# Minibinder substitutions against a nucleotidyltransferase domain

The target is a nucleotidyltransferase domain-containing protein from the TACK group.

Target sequence: MLRRSLNSVEVRFFKADYRGILAKLREYAEKLVEERGVRAVILVGSLARGDFTAFSDADVVVVSDQEPRRLIDRISKYIDPSLPIDVEPRVYTSAELLRMSRERSKLVEEIIKYGRLLAGDPQILDAVKRVFGGSS

Starting binder, the first reference: DKELLRKYKKSFRRAKRQIKFLKRYLRRNKDGSKEGKEIAKKVRIAIKRKERVVKKLDKIIKAAQ

Here is the predicted structure of the unmutated complex.
Amino acid sequence: MLRRSLNSVEVRFFKADYRGILAKLREYAEKLVEERGVRAVILVGSLARGDFTAFSDADVVVVSDQEPRRLIDRISKYIDPSLPIDVEPRVYTSAELLRMSRERSKLVEEIIKYGRLLAGDPQILDAVKRVFGGSS
Amino acid sequence: DKELLRKYKKSFRRAKRQIKFLKRYLRRNKDGSKEGKEIAKKVRIAIKRKERVVKKLDKIIKAAQ
Repeated sequence: MLRRSLNSVEVRFFKADYRGILAKLREYAEKLVEERGVRAVILVGSLARGDFTAFSDADVVVVSDQEPRRLIDRISKYIDPSLPIDVEPRVYTSAELLRMSRERSKLVEEIIKYGRLLAGDPQILDAVKRVFGGSS
Repeated sequence: DKELLRKYKKSFRRAKRQIKFLKRYLRRNKDGSKEGKEIAKKVRIAIKRKERVVKKLDKIIKAAQ
């Protein structure tokens, strides 16, 4: 509710207030680590690459080891419509992310090249990079 | 600008897919608990914001063609 004025100055304001949006995303990420036991939150996508538009979402990879089996069951508790930008959470366990790194998935390639740690354990990102660089 | 229009078309398609995904979540998860109801409320708000984005993008894309 406190940032309702940002919502009314919609899409064009988002492009003008990139640093403010990033600050809000860091607050969101820090709360996830502190309150939900999330291991790490990594910004990816157009905001991380710097090629965003006024209509871009905030793509975040949430690393959490206590999650339901199905991805559809994970997402809802990480949606936060109070933020000035739509957040698109992609929730994986540490084991899943490392497996995706071994398989050299396109998402992991994006994380390695452009990912920005918003909160949590930087060793998660280090492990992803190390496993991606391994040939086996 | 052709590059910007391409990005807007991509955002339009993505927002529509995300709406479909979130509506599927609501159909699948009819948890009557306090936490379940609060989550469903947040999901409905997110859908409405994305629907507004879709409408705005539709107008912009059509005006550029």

All structures and binding effects described here are computed, and none is measured.

## The target's loops

Say we engineer p.Lys7His into the binder. Gain, loss, or no real change in binding?

Prediction: Loss. In the binder's first helix, Lys7 rests against target Thr53 and hydrogen bonds to the backbone of target Asp51. Histidine keeps the packing but loses the bond, probably because it lacks lysine's flexible reach. Lys7 stays.

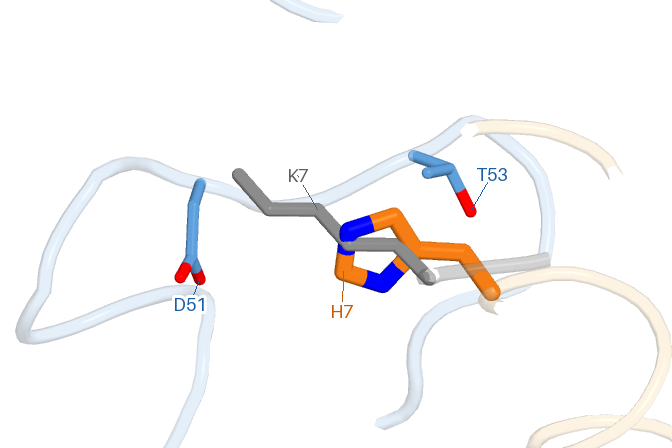
The p.Lys7His substitution beside target Asp51 and Thr53, with the old side chain gray, the new one orange and target residues blue. Each close-up shows one of several predicted models, with close polar atoms joined by dashes; some don't hold up in repeat predictions, and the text doesn't count them.

Does p.Arg49Glu improve complementarity with the target?

Prediction: No, binding worsens greatly. Arg49, in the second helix, forms a salt bridge with target Asp86 and hydrogen bonds to the target backbone at Pro81 and Leu83. The mutant cannot be placed reliably on the target. Glutamate would likely repel Asp86, and it cannot donate hydrogen bonds to backbone carbonyls. Arg49 stays.

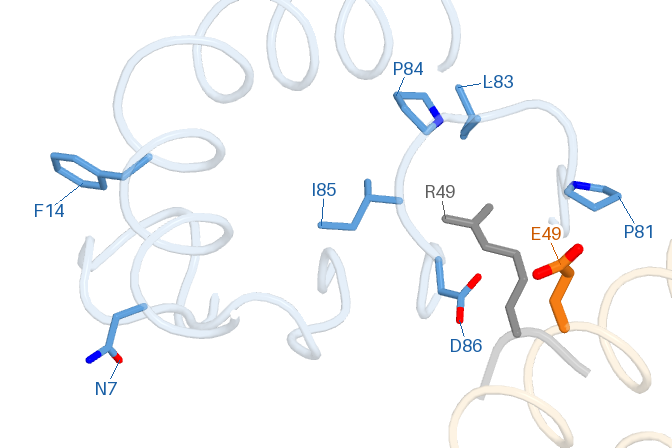
The p.Arg49Glu substitution with target Pro81, Leu83 and Asp86.

Would p.Leu57Val make a stronger or a weaker candidate for binding?

Prediction: Much weaker, it seems. Leu57, late in the second helix, packs against target Phe55. Valine still touches that ring, and binder Val53 joins it, but the distant salt bridge from binder Arg28 to target Asp73 disappears. The shorter, branched side chain may seat the ring differently and shift the binder. Leu57 stays.

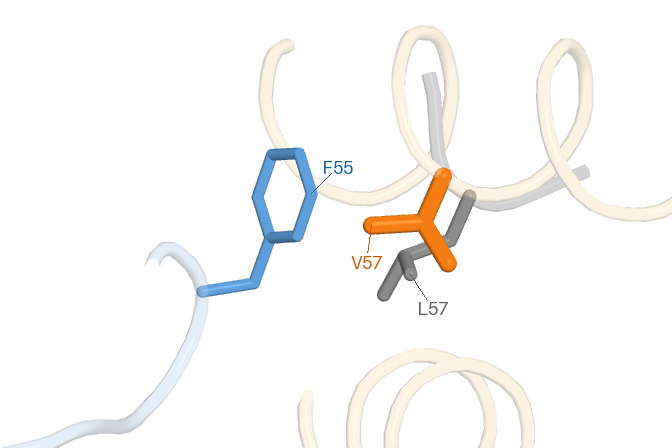
The p.Leu57Val substitution beside target Phe55.

Suppose we introduce p.Val53Leu and p.Leu57Trp together. Does binding gain, lose or hold steady?

Prediction: A large loss. In the reference, binder Val53 grazes target Phe55, and Leu57 packs against it one helical turn later. With both enlarged, no dependable binding pose emerges. Crowding around the ring is plausible, but neither substitution can be blamed alone. Both are dropped.

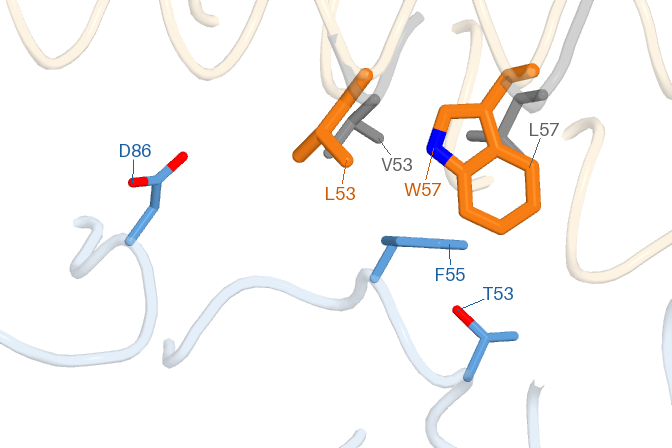
The p.Val53Leu and p.Leu57Trp substitutions with target Thr53, Phe55 and Asp86.

## The target's helical patch and acidic surface

Do p.Phe21Pro and p.Leu57Ile together improve the fit to the target?

Prediction: No, binding worsens. Phe21, in the first helix, covers target Ile72 and Ile75, whereas proline reaches only Ile72. Binder Arg24 and Arg28 also leave Ile72, and binder Tyr25 loses its hydrogen bond to target Ser76. Ile57 keeps contact with target Phe55, which binder Ser11 now touches too. Proline may distort the helix, although its effect cannot be separated from that of isoleucine. The reference stands.

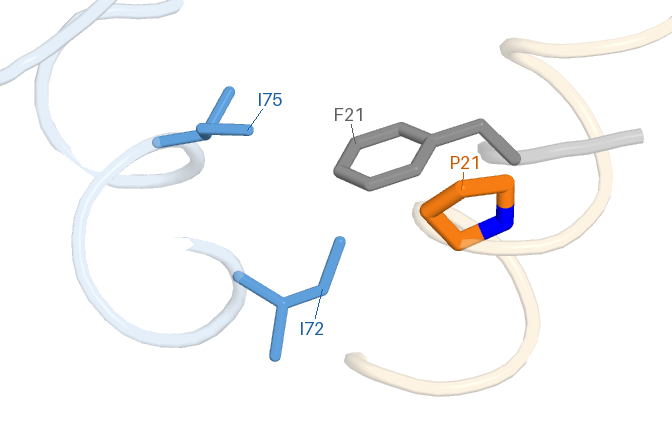
The p.Phe21Pro substitution beside target Ile72 and Ile75.

Is the p.Lys50Glu mutant a stronger or a weaker candidate?

Prediction: Much weaker. The salt bridge from Lys50, in the second helix, to target Asp86 gives way to a close approach of negative charges. Binder Gln18 also loses its contacts with target Asp57 and Glu88, and binder Lys10 ends up near the like-charged Arg49 of the target. Repulsion appears to unsettle the whole acidic patch. Lys50 stays.

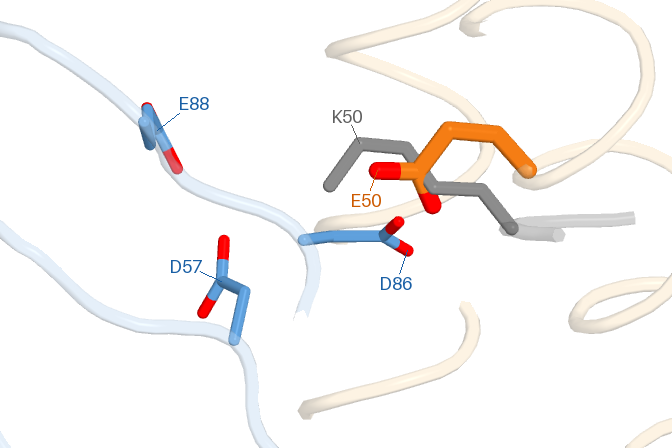
The p.Lys50Glu substitution with target Asp57, Asp86 and Glu88.

Say we make p.Arg49Ala in the binder. Gain, loss, or no real change?

Prediction: Loss. Alanine only brushes target Asp86, giving up arginine's salt bridge and its backbone hydrogen bonds to target Pro81 and Leu83. The penalty is milder than with glutamate, which fits the idea that removing an attraction costs less than turning it into repulsion. Arg49 is retained.

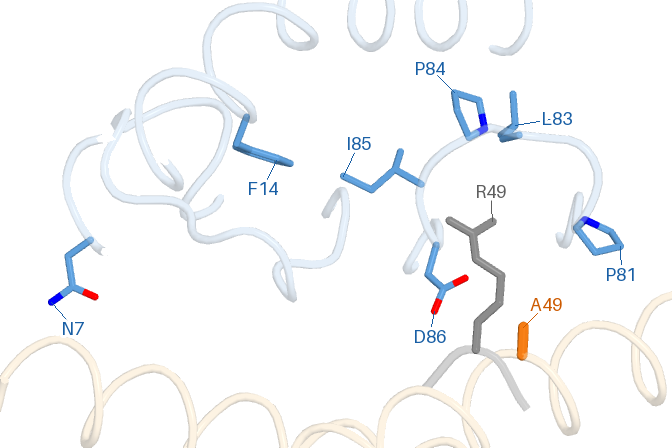
The p.Arg49Ala substitution with target Pro81, Leu83 and Asp86.

Does p.Lys56Tyr improve complementarity at the interface?

Prediction: No, binding worsens. Lys56, in the second helix, packs against target Phe55, and tyrosine does the same, so the contacts do not explain the result. An aromatic neighbor for the ring is evidently no guarantee of a better score in the model. Lys56 stays.

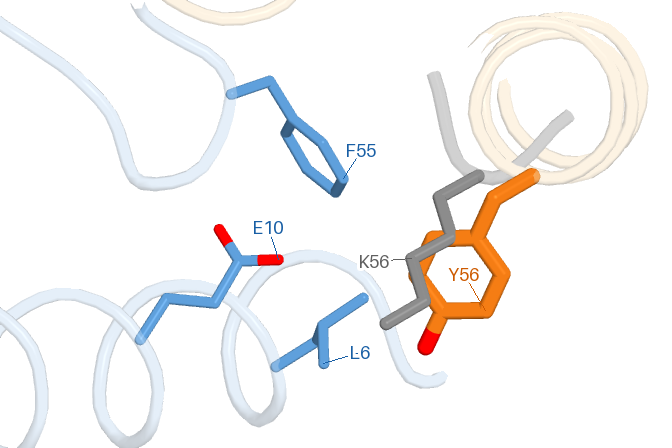
The p.Lys56Tyr substitution with target Leu6, Glu10 and Phe55.

Would a mutant carrying p.Gln18Ser and p.Lys42Asn be stronger or weaker?

Prediction: Stronger, it seems. Gln18, in the first helix, hydrogen bonds to target Asp57 and Glu88 and packs against the latter. Serine keeps only the bond to Glu88. In the second helix, Asn42 lies against target Pro81 as lysine did. Binder Arg28 loses its packing on target Ile72 and its salt bridge to Asp73. These contacts do not account for the gain, and neither substitution can take sole credit. This mutant becomes the reference.

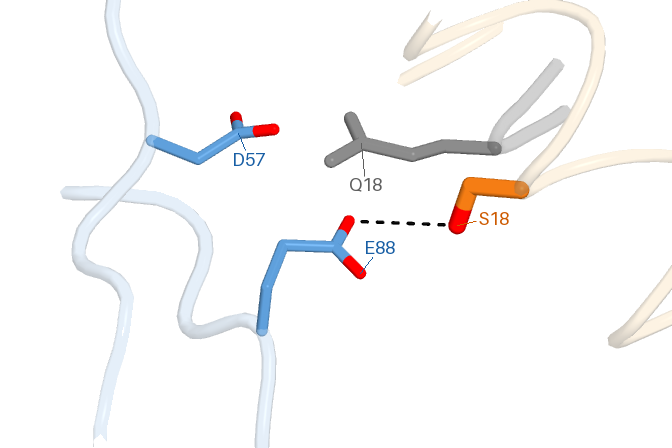
The p.Gln18Ser substitution beside target Asp57 and Glu88.

Now we engineer in p.Ala46Glu and p.Val53Ile. Does binding gain, lose or stay level?

Prediction: Loss. Ala46, in the second helix, lightly touches target Ile79 and Pro81. Glutamate packs against Ile79 but brings negative charge near target Asp86. Ile53 only skims target Phe55, as valine did, and now Asp86 too. Elsewhere, binder Leu4 meets target Thr53, and binder Ser11 packs on Phe55 and hydrogen bonds to its backbone. Repulsion may outweigh these additions, though the pairing leaves the cause uncertain. Both substitutions are dropped.

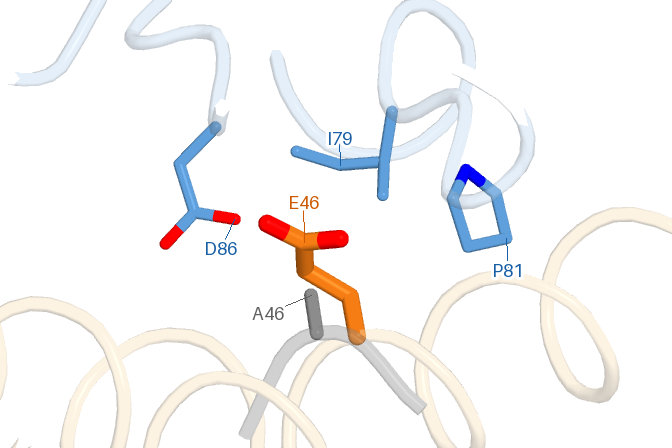
The p.Ala46Glu substitution with target Ile79, Pro81 and Asp86.

## Around target Phe55 and the interface rim

Do p.Glu35Asp and p.Leu57Phe together improve complementarity?

Prediction: No, binding worsens sharply. Glu35, early in the second helix, forms a salt bridge with target Arg36, while the shorter aspartate finds no lasting partner. Phe57 packs on target Phe55 as leucine did, and binder Lys50 gains a salt bridge to target Asp57. The lost reach, the bulkier ring or both could be responsible. The reference is unchanged.

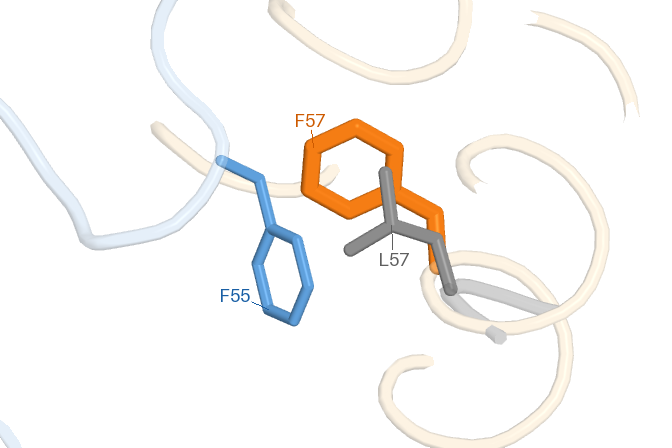
The p.Leu57Phe substitution beside target Phe55.

Would p.Tyr25Trp give a stronger or a weaker candidate?

Prediction: Neither; it seems about equivalent. Tyr25, in the first helix, lies against target Ser76, and tryptophan takes over that contact. Binder Leu4 also picks up packing on target Thr53. The site seems to accept a larger aromatic ring without rewarding it, so Tyr25 stays.

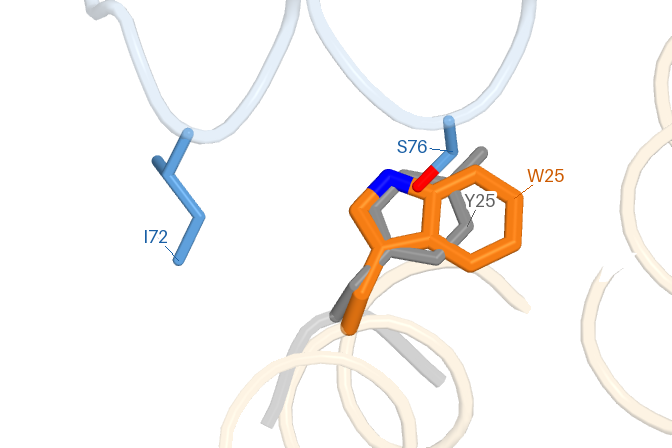
The p.Tyr25Trp substitution with target Ile72 and Ser76.

Say we combine p.Asp1Lys with p.Leu57Ala. Gain, loss, or no real change?

Prediction: A large loss. The binder's first residue makes no persistent target contact with either charge. Ala57 still touches target Phe55, and binder Val53 now packs there as well, but a methyl group offers far less surface than leucine. Position 57 is the likelier cause, given the valine result, although this mutant does not isolate it. Neither substitution is kept.

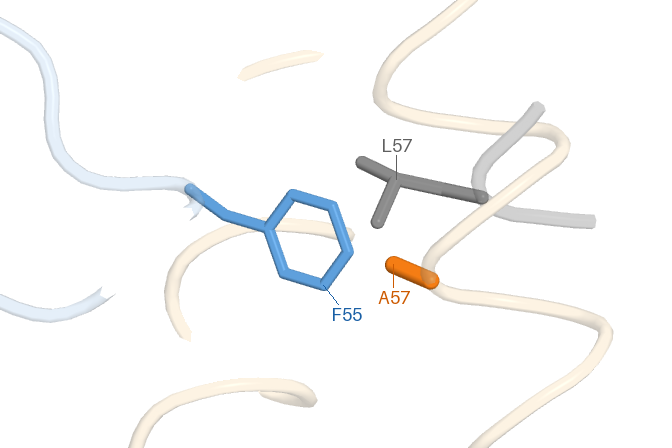
The p.Leu57Ala substitution beside target Phe55.

Does p.Leu4Ile make for a better fit to the target?

Prediction: No, binding is essentially unchanged. Near the start of the first helix, Leu4 packs against target Asn7 in the reference, while isoleucine merely brushes target Thr53. Leucine's own partner varies between models, suggesting a loosely held edge of the interface. Leu4 stays.

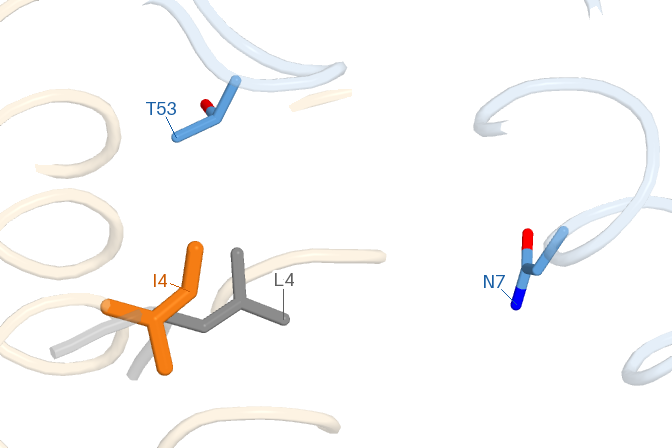
The p.Leu4Ile substitution with target Asn7 and Thr53.

## Around target Asp86

Is p.Arg49Phe likely to strengthen or weaken the candidate?

Prediction: Weaken it. Phenylalanine preserves arginine's packing against target Asp86, but loses the salt bridge and the backbone hydrogen bonds to target Pro81 and Leu83. Binder Leu4 gains contact with target Thr53. Taken with alanine and glutamate, this suggests that the site needs positive charge and hydrogen bond donors, which bulk cannot replace. Arg49 stays.

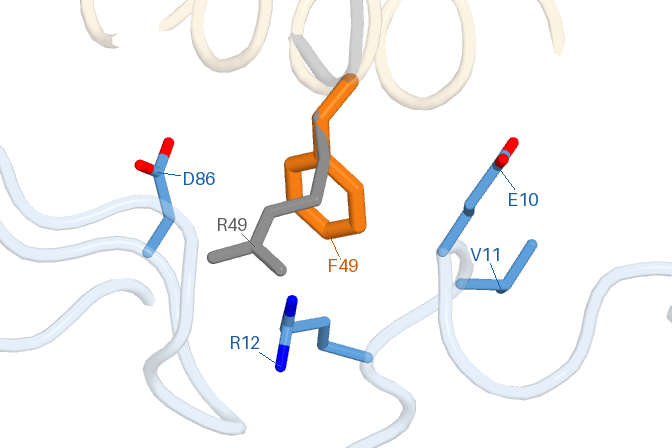
The p.Arg49Phe substitution, with the old binder laid onto the new pose and target Glu10, Val11, Arg12 and Asp86 drawn.

Suppose we put p.Val53Lys into the binder. Gain, loss, or no real change?

Prediction: Gain. Valine makes only glancing contact with target Phe55. Lysine packs against that residue, hydrogen bonds to its backbone and forms salt bridges with target Asp57 and Asp86, although binder Arg49 loses its bond to target Pro81. A long hydrocarbon stem with a charged tip appears to suit this boundary between aromatic and acidic surfaces. The leucine and isoleucine tried here in paired mutants offer no such tip. This mutant becomes the reference.

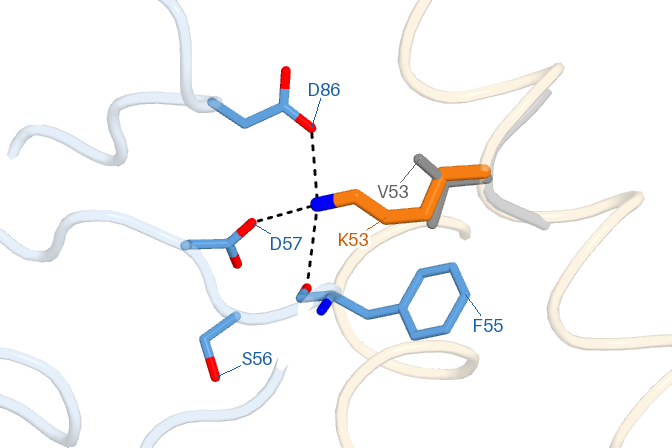
The p.Val53Lys substitution with target Phe55, Ser56, Asp57 and Asp86.

## The resulting interface

The best design carries p.Gln18Ser, p.Lys42Asn and p.Val53Lys. It is predicted to bind far better than the starting binder, with a confidently modelled interface.

Final sequence: DKELLRKYKKSFRRAKRSIKFLKRYLRRNKDGSKEGKEIAKNVRIAIKRKERKVKKLDKIIKAAQ

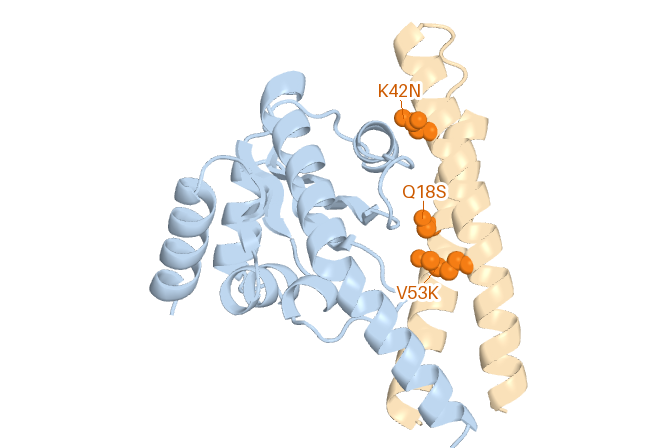
The whole final complex, with the target pale blue, the binder pale orange and side chains that differ from the start as orange spheres.

The predictions favor long, positively charged side chains facing the target's acidic patch. Binder Arg49, Lys50 and Lys53 converge on target Asp86, with Arg49 also bonding to the backbone of Leu83 and Ile85, Lys50 reaching Glu88, and Lys53 reaching Asp57. Binder Arg14 pairs with target Asp57 and Asp59, though it is never varied. Small polar residues at binder positions 18 and 42 are favored as a pair.

Around target Phe55, the models prefer leucine at binder position 57 and lysine at 56, alongside Tyr8 and Ile60. Every mutant that replaces Leu57 fares worse, although only valine is tested alone. Binder Lys7 supplies the reach to the backbone of target Asp51. Against the target's helix, binder Phe21 covers Ile72 and Ile75, and either tyrosine or tryptophan serves at position 25.

The predictions argue against acidic residues near target Asp86, neutral replacements for binder Arg49, and shrinking Leu57. With less certainty, because those substitutions come in pairs, they also disfavor proline at position 21, a shorter acid at 35 and aromatic bulk at 57.